Client: My nanobody covers a largely helical surface, with adjoining loops, on a cytochrome c domain-containing protein from Campylobacterales.

The target is: MRTFYATVALTLLTASSMLNAATYKGQKIYIETCKECHGGGQALAASKKQRIWAKMMDNQGEKLAQIHLNSKKADASWPYFNSKTYTKNAKHLEDFLVEYAADSGNVPACN

The starting binder is: QVQLQESGGGLVQAGGSLRLSCAASGNISSINSMGWYRQAPGKERELVASITSSGSTLYADSVKGRFTISRDNAKNTVYLQMNSLKPEDTAVYYCAALLKGYLFLVRGTSEEDLYWGQGTQVTVSS

Folding the sequences together gives this model.
Amino acid sequence: MRTFYATVALTLLTASSMLNAATYKGQKIYIETCKECHGGGQALAASKKQRIWAKMMDNQGEKLAQIHLNSKKADASWPYFNSKTYTKNAKHLEDFLVEYAADSGNVPACN
Amino acid sequence: QVQLQESGGGLVQAGGSLRLSCAASGNISSINSMGWYRQAPGKERELVASITSSGSTLYADSVKGRFTISRDNAKNTVYLQMNSLKPEDTAVYYCAALLKGYLFLVRGTSEEDLYWGQGTQVTVSS
């Protein structure tokens, strides 16, 4: 009984750690660069399906950058989308958005 | 290490059209996007249009609806179709290419990250 419960607890901890590591960096990037304008990242991610986010974030986030750079209302974001920091982080941001997409099966937190 | 060769400039009357071409050669694998800047006498060089290898575009507000950028990846050539030309479009037009690590030619891109052509004069008479 004791050995059986310990094994189950270990597998749950490792699974939880892997999920956090897969999305943590992308969520941090969102909070630092996107949240001021867009609010809660998990709620925003839930507004689109996984395939829509993946297509938007293709080619180092090209479509997302195009949308912002074509919008005068988003001009405060232009230095970010005109940077190597964005292209370096685009995959991490994509992983976060896809993880909490509308069809992911995950329930967004209120943050 | 990258060479950009422009063509197609000239003199045209207001309301007319021109098509600029820019062929890239040399180490073209280092290029991500290409496009056009222009500089009128006494003014700063400004972005006109940008296109990526996948075909995504950006335009300056002053040329939207009148200018069209296109790209032939097989020829490593970009084109600027300029329609409904106005005297304020008079400038030297420079082809530019952006190194990998960036997405678009955008306002304020550092000149250190760009390859430049020599420029071609476009003059629009009233």
């Amino acid at each position: 009984m004791r050995t059986f419960y310990a094994t189950v607890a270990l597998t749950l901890l490792t699974a939880s750690s892997m999920l956090n590591a897969a999305t943590y960096k992308g969520q941090k990037i969102y909070i630092e660069t996107c949240k001021e304008c867009h609010g809660g990242g998990q709620a925003l991610a839930a507004s689109k399906k996984q395939r829509i986010w993946a297509k938007m974030m293709d080619n180092q986030g090209e479509k997302l950058a195009q949308i912002h750079l074509n919008s005068k209302k988003a001009d405060a974001s232009w230095p970010y989308f005109n940077s190597k920091t964005y292209t370096k982080n685009a995959k991490h941001l994509e992983d976060f958005l896809v993880e909490y997409a509308a069809d992911s099966g995950n329930v967004p937190a209120c943050n | 290490q990258v060479q950009l060769q422009e063509s197609g400039g000239g003199l045209v009357q207001a309301g007319g059209s021109l098509r600029l071409s820019c062929a890239a050669s040399g180490n073209i694998s280092s290029i991500n996007s290409m496009g056009w800047y222009r500089q009128a006498p006494g003014k700063e060089r400004e972005l006109v249009a940008s296109i990526t290898s996948s075909g995504s575009t950006l335009y300056a507000d002053s040329v939207k609806g009148r200018f069209t950028i296109s790209r032939d990846n097989a020829k490593n050539t970009v084109y600027l179709q300029m329609n409904s030309l106005k005297p304020e479009d008079t400038a030297v037009y420079y082809c530019a290419a952006l190194l990998k690590g960036y997405l678009f030619l955008v306002r304020g891109t550092s000149e250190e990250d760009l390859y430049w052509g020599q420029g071609t004069q476009v003059t629009v008479s009233s």

What holds them together?

Consultant: The structures and binding outcomes here are all computer predictions, not measurements. Numbering runs sequentially along each chain, with no antibody scheme. The binder's CDR2 hydrogen-bonds to target E62 and Q66, while CDR3 reaches from E62 and L69 across to N82, K84, Y86 and T87.

Client: What do the binder swaps F104H and R107M do to binding?

Consultant: They weaken predicted binding greatly. In CDR3, F104 lies against target E62, Q66 and L69, while R107 grazes L69, W78 and N82. The variant has no reliable pose. Histidine may be too polar for that patch, though the swaps can't be separated.

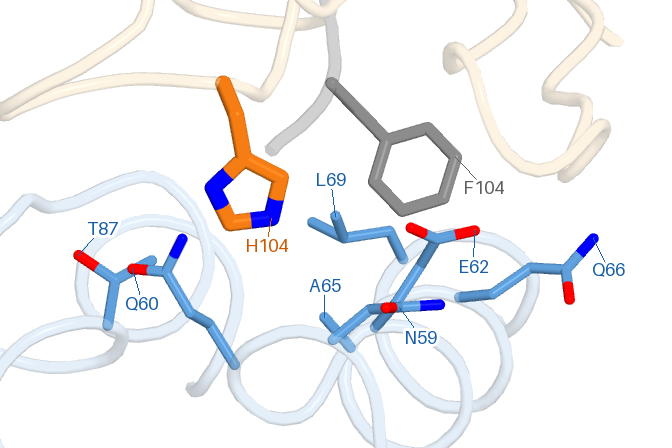
F104H laid onto the earlier pose near target E62, Q66 and L69, with the old side chain gray, the new orange and target residues blue. Only one of the repeated predictions is pictured each time, with dashes for its possible hydrogen bonds; some don't hold up in repeat predictions, and the text doesn't count them.

Client: How would F104Y with R107Y change engagement?

Consultant: Predicted engagement weakens, and the pose is uncertain. Tyrosine keeps the ring at 104 but adds a hydroxyl that may fit poorly against the target helix. Losing arginine's charge could also matter.

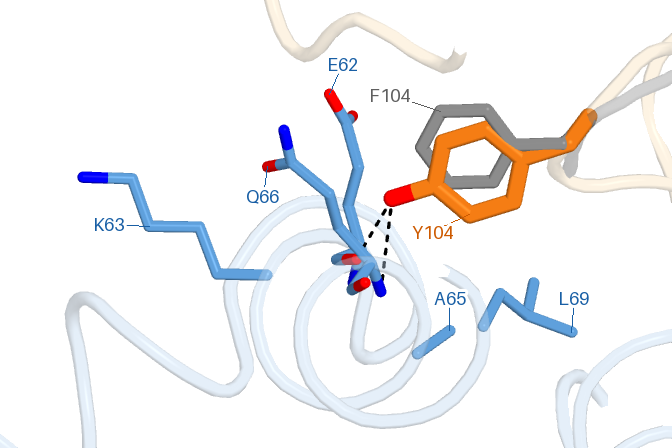
F104Y beside target E62, A65, Q66 and L69.

Client: Do S56L and L58I make a weaker binder?

Consultant: No, the prediction is stronger, so this becomes the incumbent, the design to beat. In CDR2, L56 gives up serine's hydrogen bond to target E62 but packs along E62, K63 and Q66, whose carbon stems plausibly suit leucine. I58 keeps target L69 and adds N70, which also gains hydrogen bonds from binder Y59 and K64.

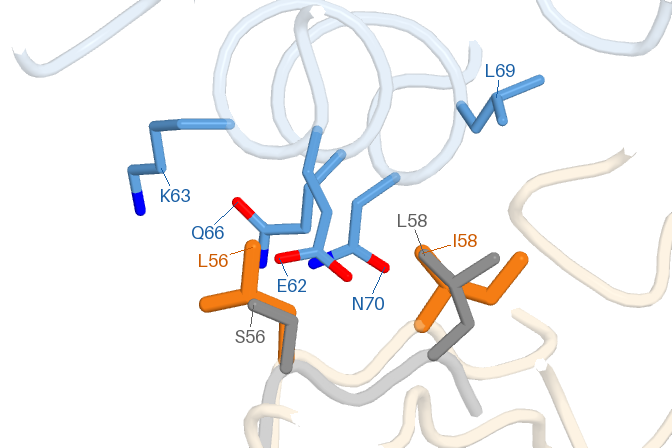
S56L and L58I with target E62, K63, Q66, L69 and N70.

Client: What do L56F and L103P do?

Consultant: Modelled binding drops sharply, with no dependable pose. The incumbent's L103, in CDR3, rests on target Y86 and T87. Proline could distort that loop, or phenylalanine could crowd the space L56 fills.

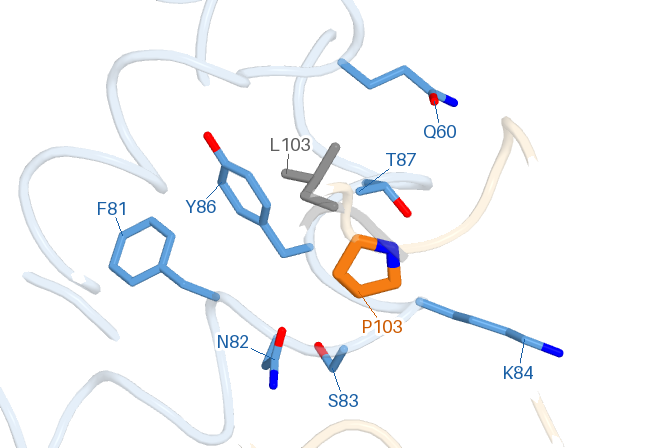
L103P near target Y86 and T87.

Client: How would L56S and G101V affect engagement?

Consultant: It is predicted to be far weaker, and no clear pose emerges. Serine worked at 56 in the starting design, so I suspect valine more. Binder G101 bonds through its backbone to target T87, and a branched side chain may obstruct that approach.

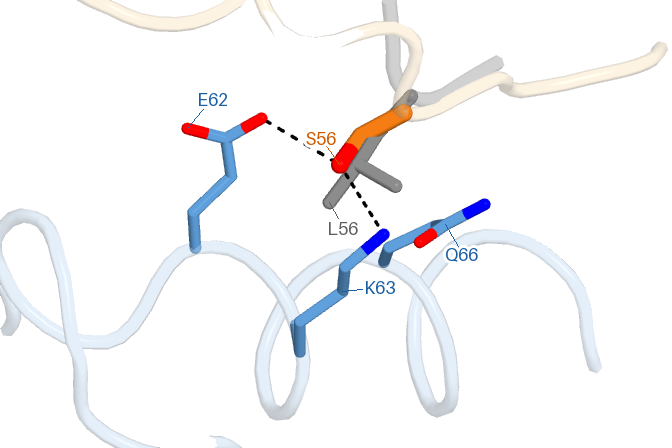
L56S beside target E62, K63 and Q66.

Client: Is the binder weaker with G101S and F104V?

Consultant: Yes, much weaker in the prediction, without a trustworthy pose. Valine probably can't span target E62, A65, Q66 and L69 as F104 does, and serine may restrict the backbone at 101.

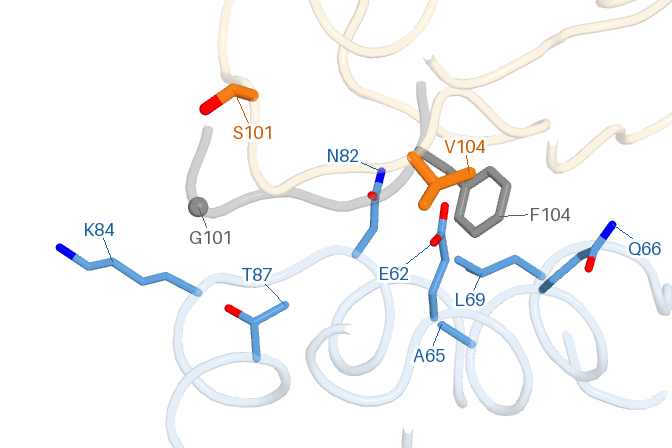
G101S and F104V with target E62, A65, Q66, L69 and T87.

Client: What happens to binding with T52I and L56F?

Consultant: Computed binding falls steeply, and the placement is unresolved. Binder T52, in CDR2, hydrogen-bonds to target E62, which isoleucine's side chain cannot do. L56F again comes with another swap, so its share is unknown.

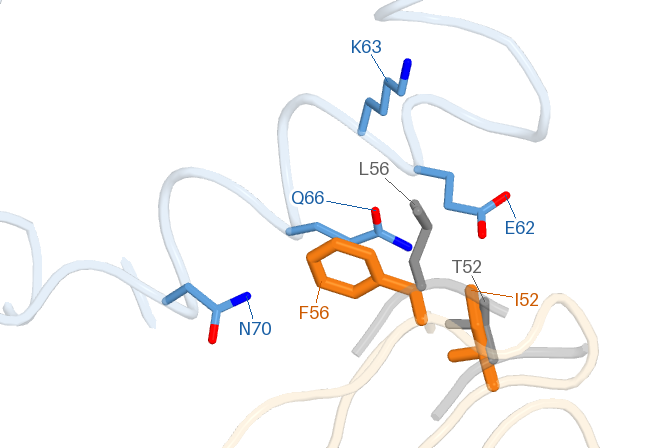
T52I and L56F near target E62, K63 and Q66.

Client: How would T57S and I58Y change engagement?

Consultant: Expect a large loss, with no settled pose. Binder T57 bonds to target Q66 through its backbone, which serine could preserve. That points tentatively to tyrosine being too bulky where I58 meets target L69 and N70.

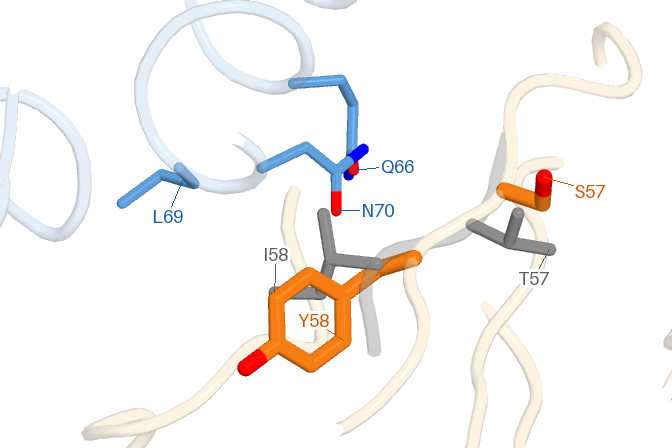
T57S and I58Y beside target Q66, L69 and N70.

Client: Would T57R and L103Q weaken the binder?

Consultant: Yes, heavily, by prediction, and the pose is again in doubt. Glutamine puts a polar amide where leucine meets target Y86 and T87, a plausible cost. Arginine might also disturb CDR2.

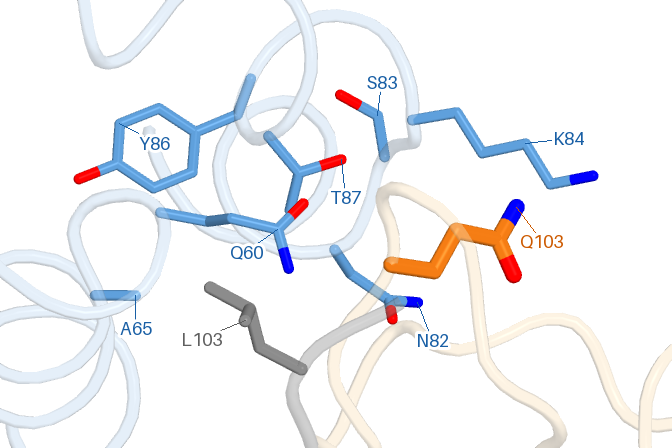
L103Q laid onto the earlier pose near target Y86 and T87.

Client: What do S33A and V106P do to binding?

Consultant: They strengthen predicted binding greatly, giving a new incumbent. Position 33, in CDR1, has no stable target contact either way, and P106 touches target N82 as valine did. Binder I58 adds target Q66, and L103 picks up E62. Proline may stiffen CDR3 usefully, but the contacts hardly explain so large a gain.

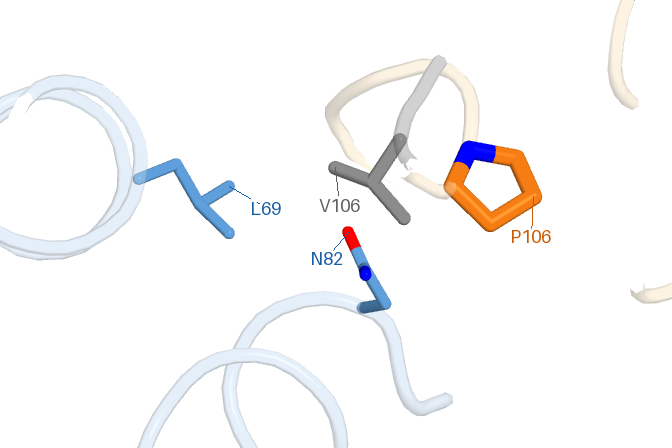
V106P with target L69 and N82.

Client: How would T52S and Y59W alter engagement?

Consultant: Modelled engagement strengthens, and both swaps carry forward. S52 keeps threonine's hydrogen bond and packing with target E62, and W59 keeps the backbone bond to target N70. Binder F104 gains contact with E62, while binder K64 loses its bond to N70. Those shifts don't reveal which swap helps.

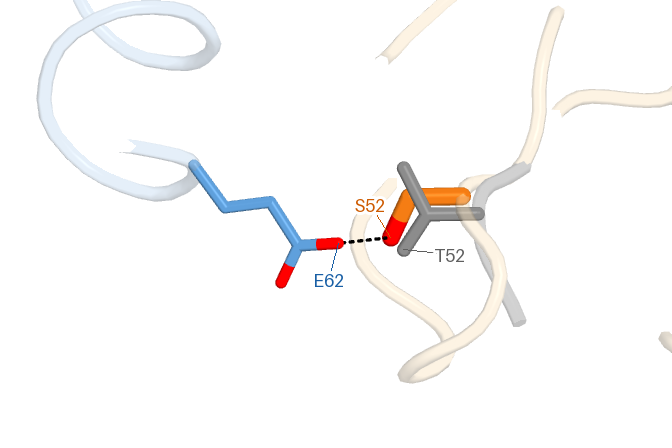
T52S beside target E62.

Client: Do T57D and E111D make it weaker?

Consultant: No, it is predicted to be about equivalent, so the incumbent stays. D57 keeps threonine's backbone bonds to target Q66 and N70, which may be why the new side chain is tolerated. Binder position 111 has no lasting contact before or after. Binder F104 adds a backbone bond to target N82, without evident benefit.

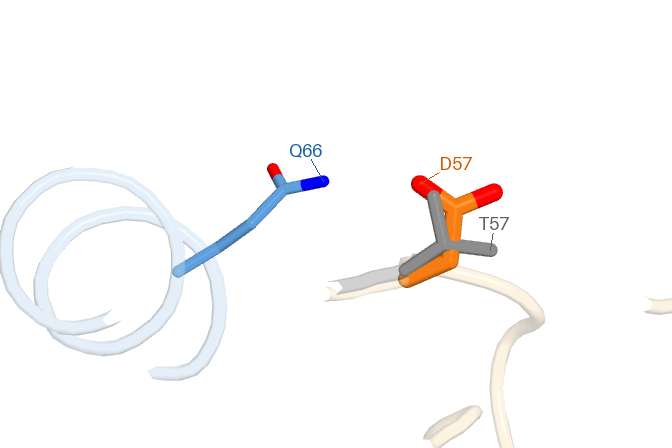
T57D beside target Q66.

Client: What do W59H and R107L do?

Consultant: They weaken computed binding. H59 retains the backbone bond to target N70, and binder K64 regains its own. The incumbent's R107 bonds to the backbone of target L69 and rests on W78. Leucine touches both and bonds through its backbone to N82, but loses the L69 bond. That loss, or the smaller ring at 59, may be the cost.

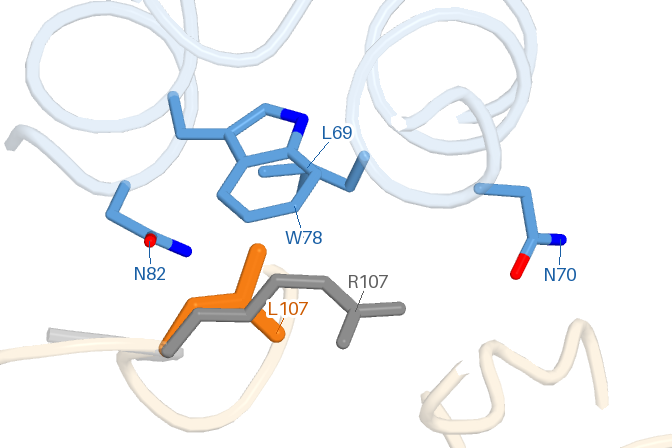
R107L among target L69, N70, W78 and N82.

Client: How would Y102H and P106T change engagement?

Consultant: Predicted engagement weakens greatly. In CDR3, Y102 lies on target S83 and K84; histidine keeps K84, drops S83 and bonds to N82's backbone. T106 keeps proline's contact with N82, adds a hydrogen bond there and touches L69. The new bonds evidently don't compensate, perhaps because proline's rigidity is gone.

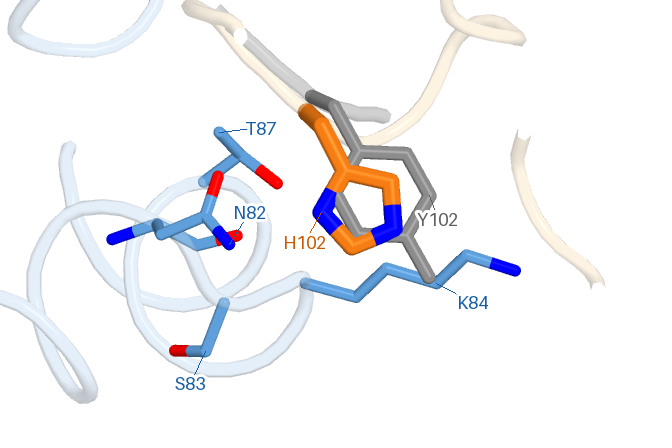
Y102H near target N82, S83 and K84.

Client: Is it a weaker binder with S54A and F104M?

Consultant: Yes, far weaker as modelled. Alanine removes binder S54's hydrogen bond to target E62, and binder S52 stops packing there. M104 still reaches target E62, Q66 and L69 but misses A65. Both losing a partner for the carboxylate and trading a flat ring for a flexible chain could hurt.

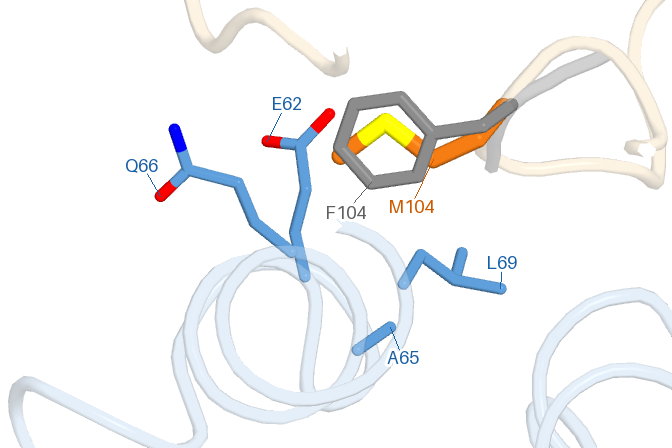
F104M with target E62, A65, Q66 and L69.

Client: What do Y102R and T109D do to binding?

Consultant: Nothing notable; predicted binding holds steady and the incumbent stays. R102 keeps tyrosine's contacts with target S83 and K84 and adds N82, so its long stem seems able to replace the ring. Binder position 109 makes no consistent contact either way.

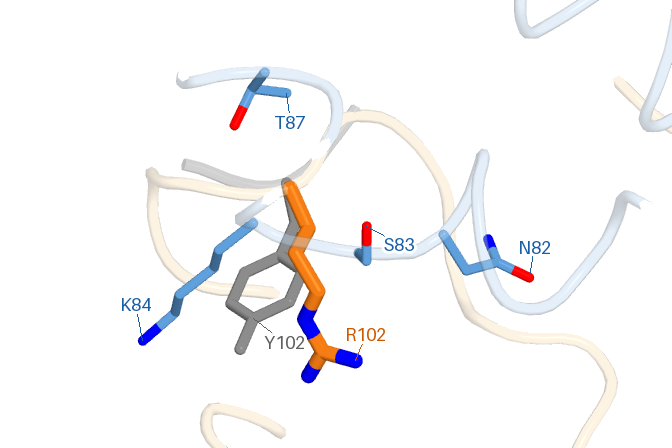
Y102R beside target N82, S83 and K84.

Client: Which design is best overall?

Consultant: The one carrying S33A, T52S, S56L, L58I, Y59W and V106P. It has a confidently modelled interface and is predicted to bind far better than the start.

Its sequence is: QVQLQESGGGLVQAGGSLRLSCAASGNISSINAMGWYRQAPGKERELVASISSSGLTIWADSVKGRFTISRDNAKNTVYLQMNSLKPEDTAVYYCAALLKGYLFLPRGTSEEDLYWGQGTQVTVSS

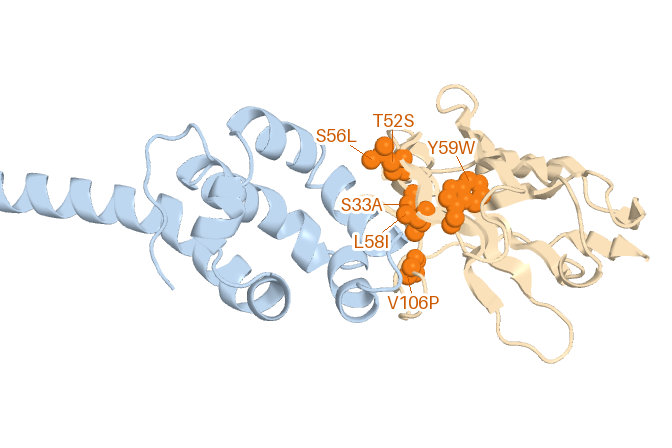
The final complex, target pale blue and binder pale orange, with side chains that differ from the start as orange spheres.

Client: What does this target want from a binder?

Consultant: The predictions favor small hydroxyl side chains at binder 52 and 54 for target E62, and aliphatic ones at 56 and 58 along the helix from E62 to N70. Binder 57 and 59 bond to that helix through their backbones, with tryptophan at 59 in the best design.

In CDR3 they favor G101 and L103 by target T87, F104 across E62 to L69, P106 at N82, and R107 reaching L69 and W78. Tyrosine or arginine serves at 102, and binder D113 forms a salt bridge with target K84.

They argue against removing E62's hydroxyl partners at 52 and 54, putting aromatics at 56 or 58, and replacing G101, L103, F104, P106 or R107. Since every variant pairs two swaps, each single-position preference remains an inference.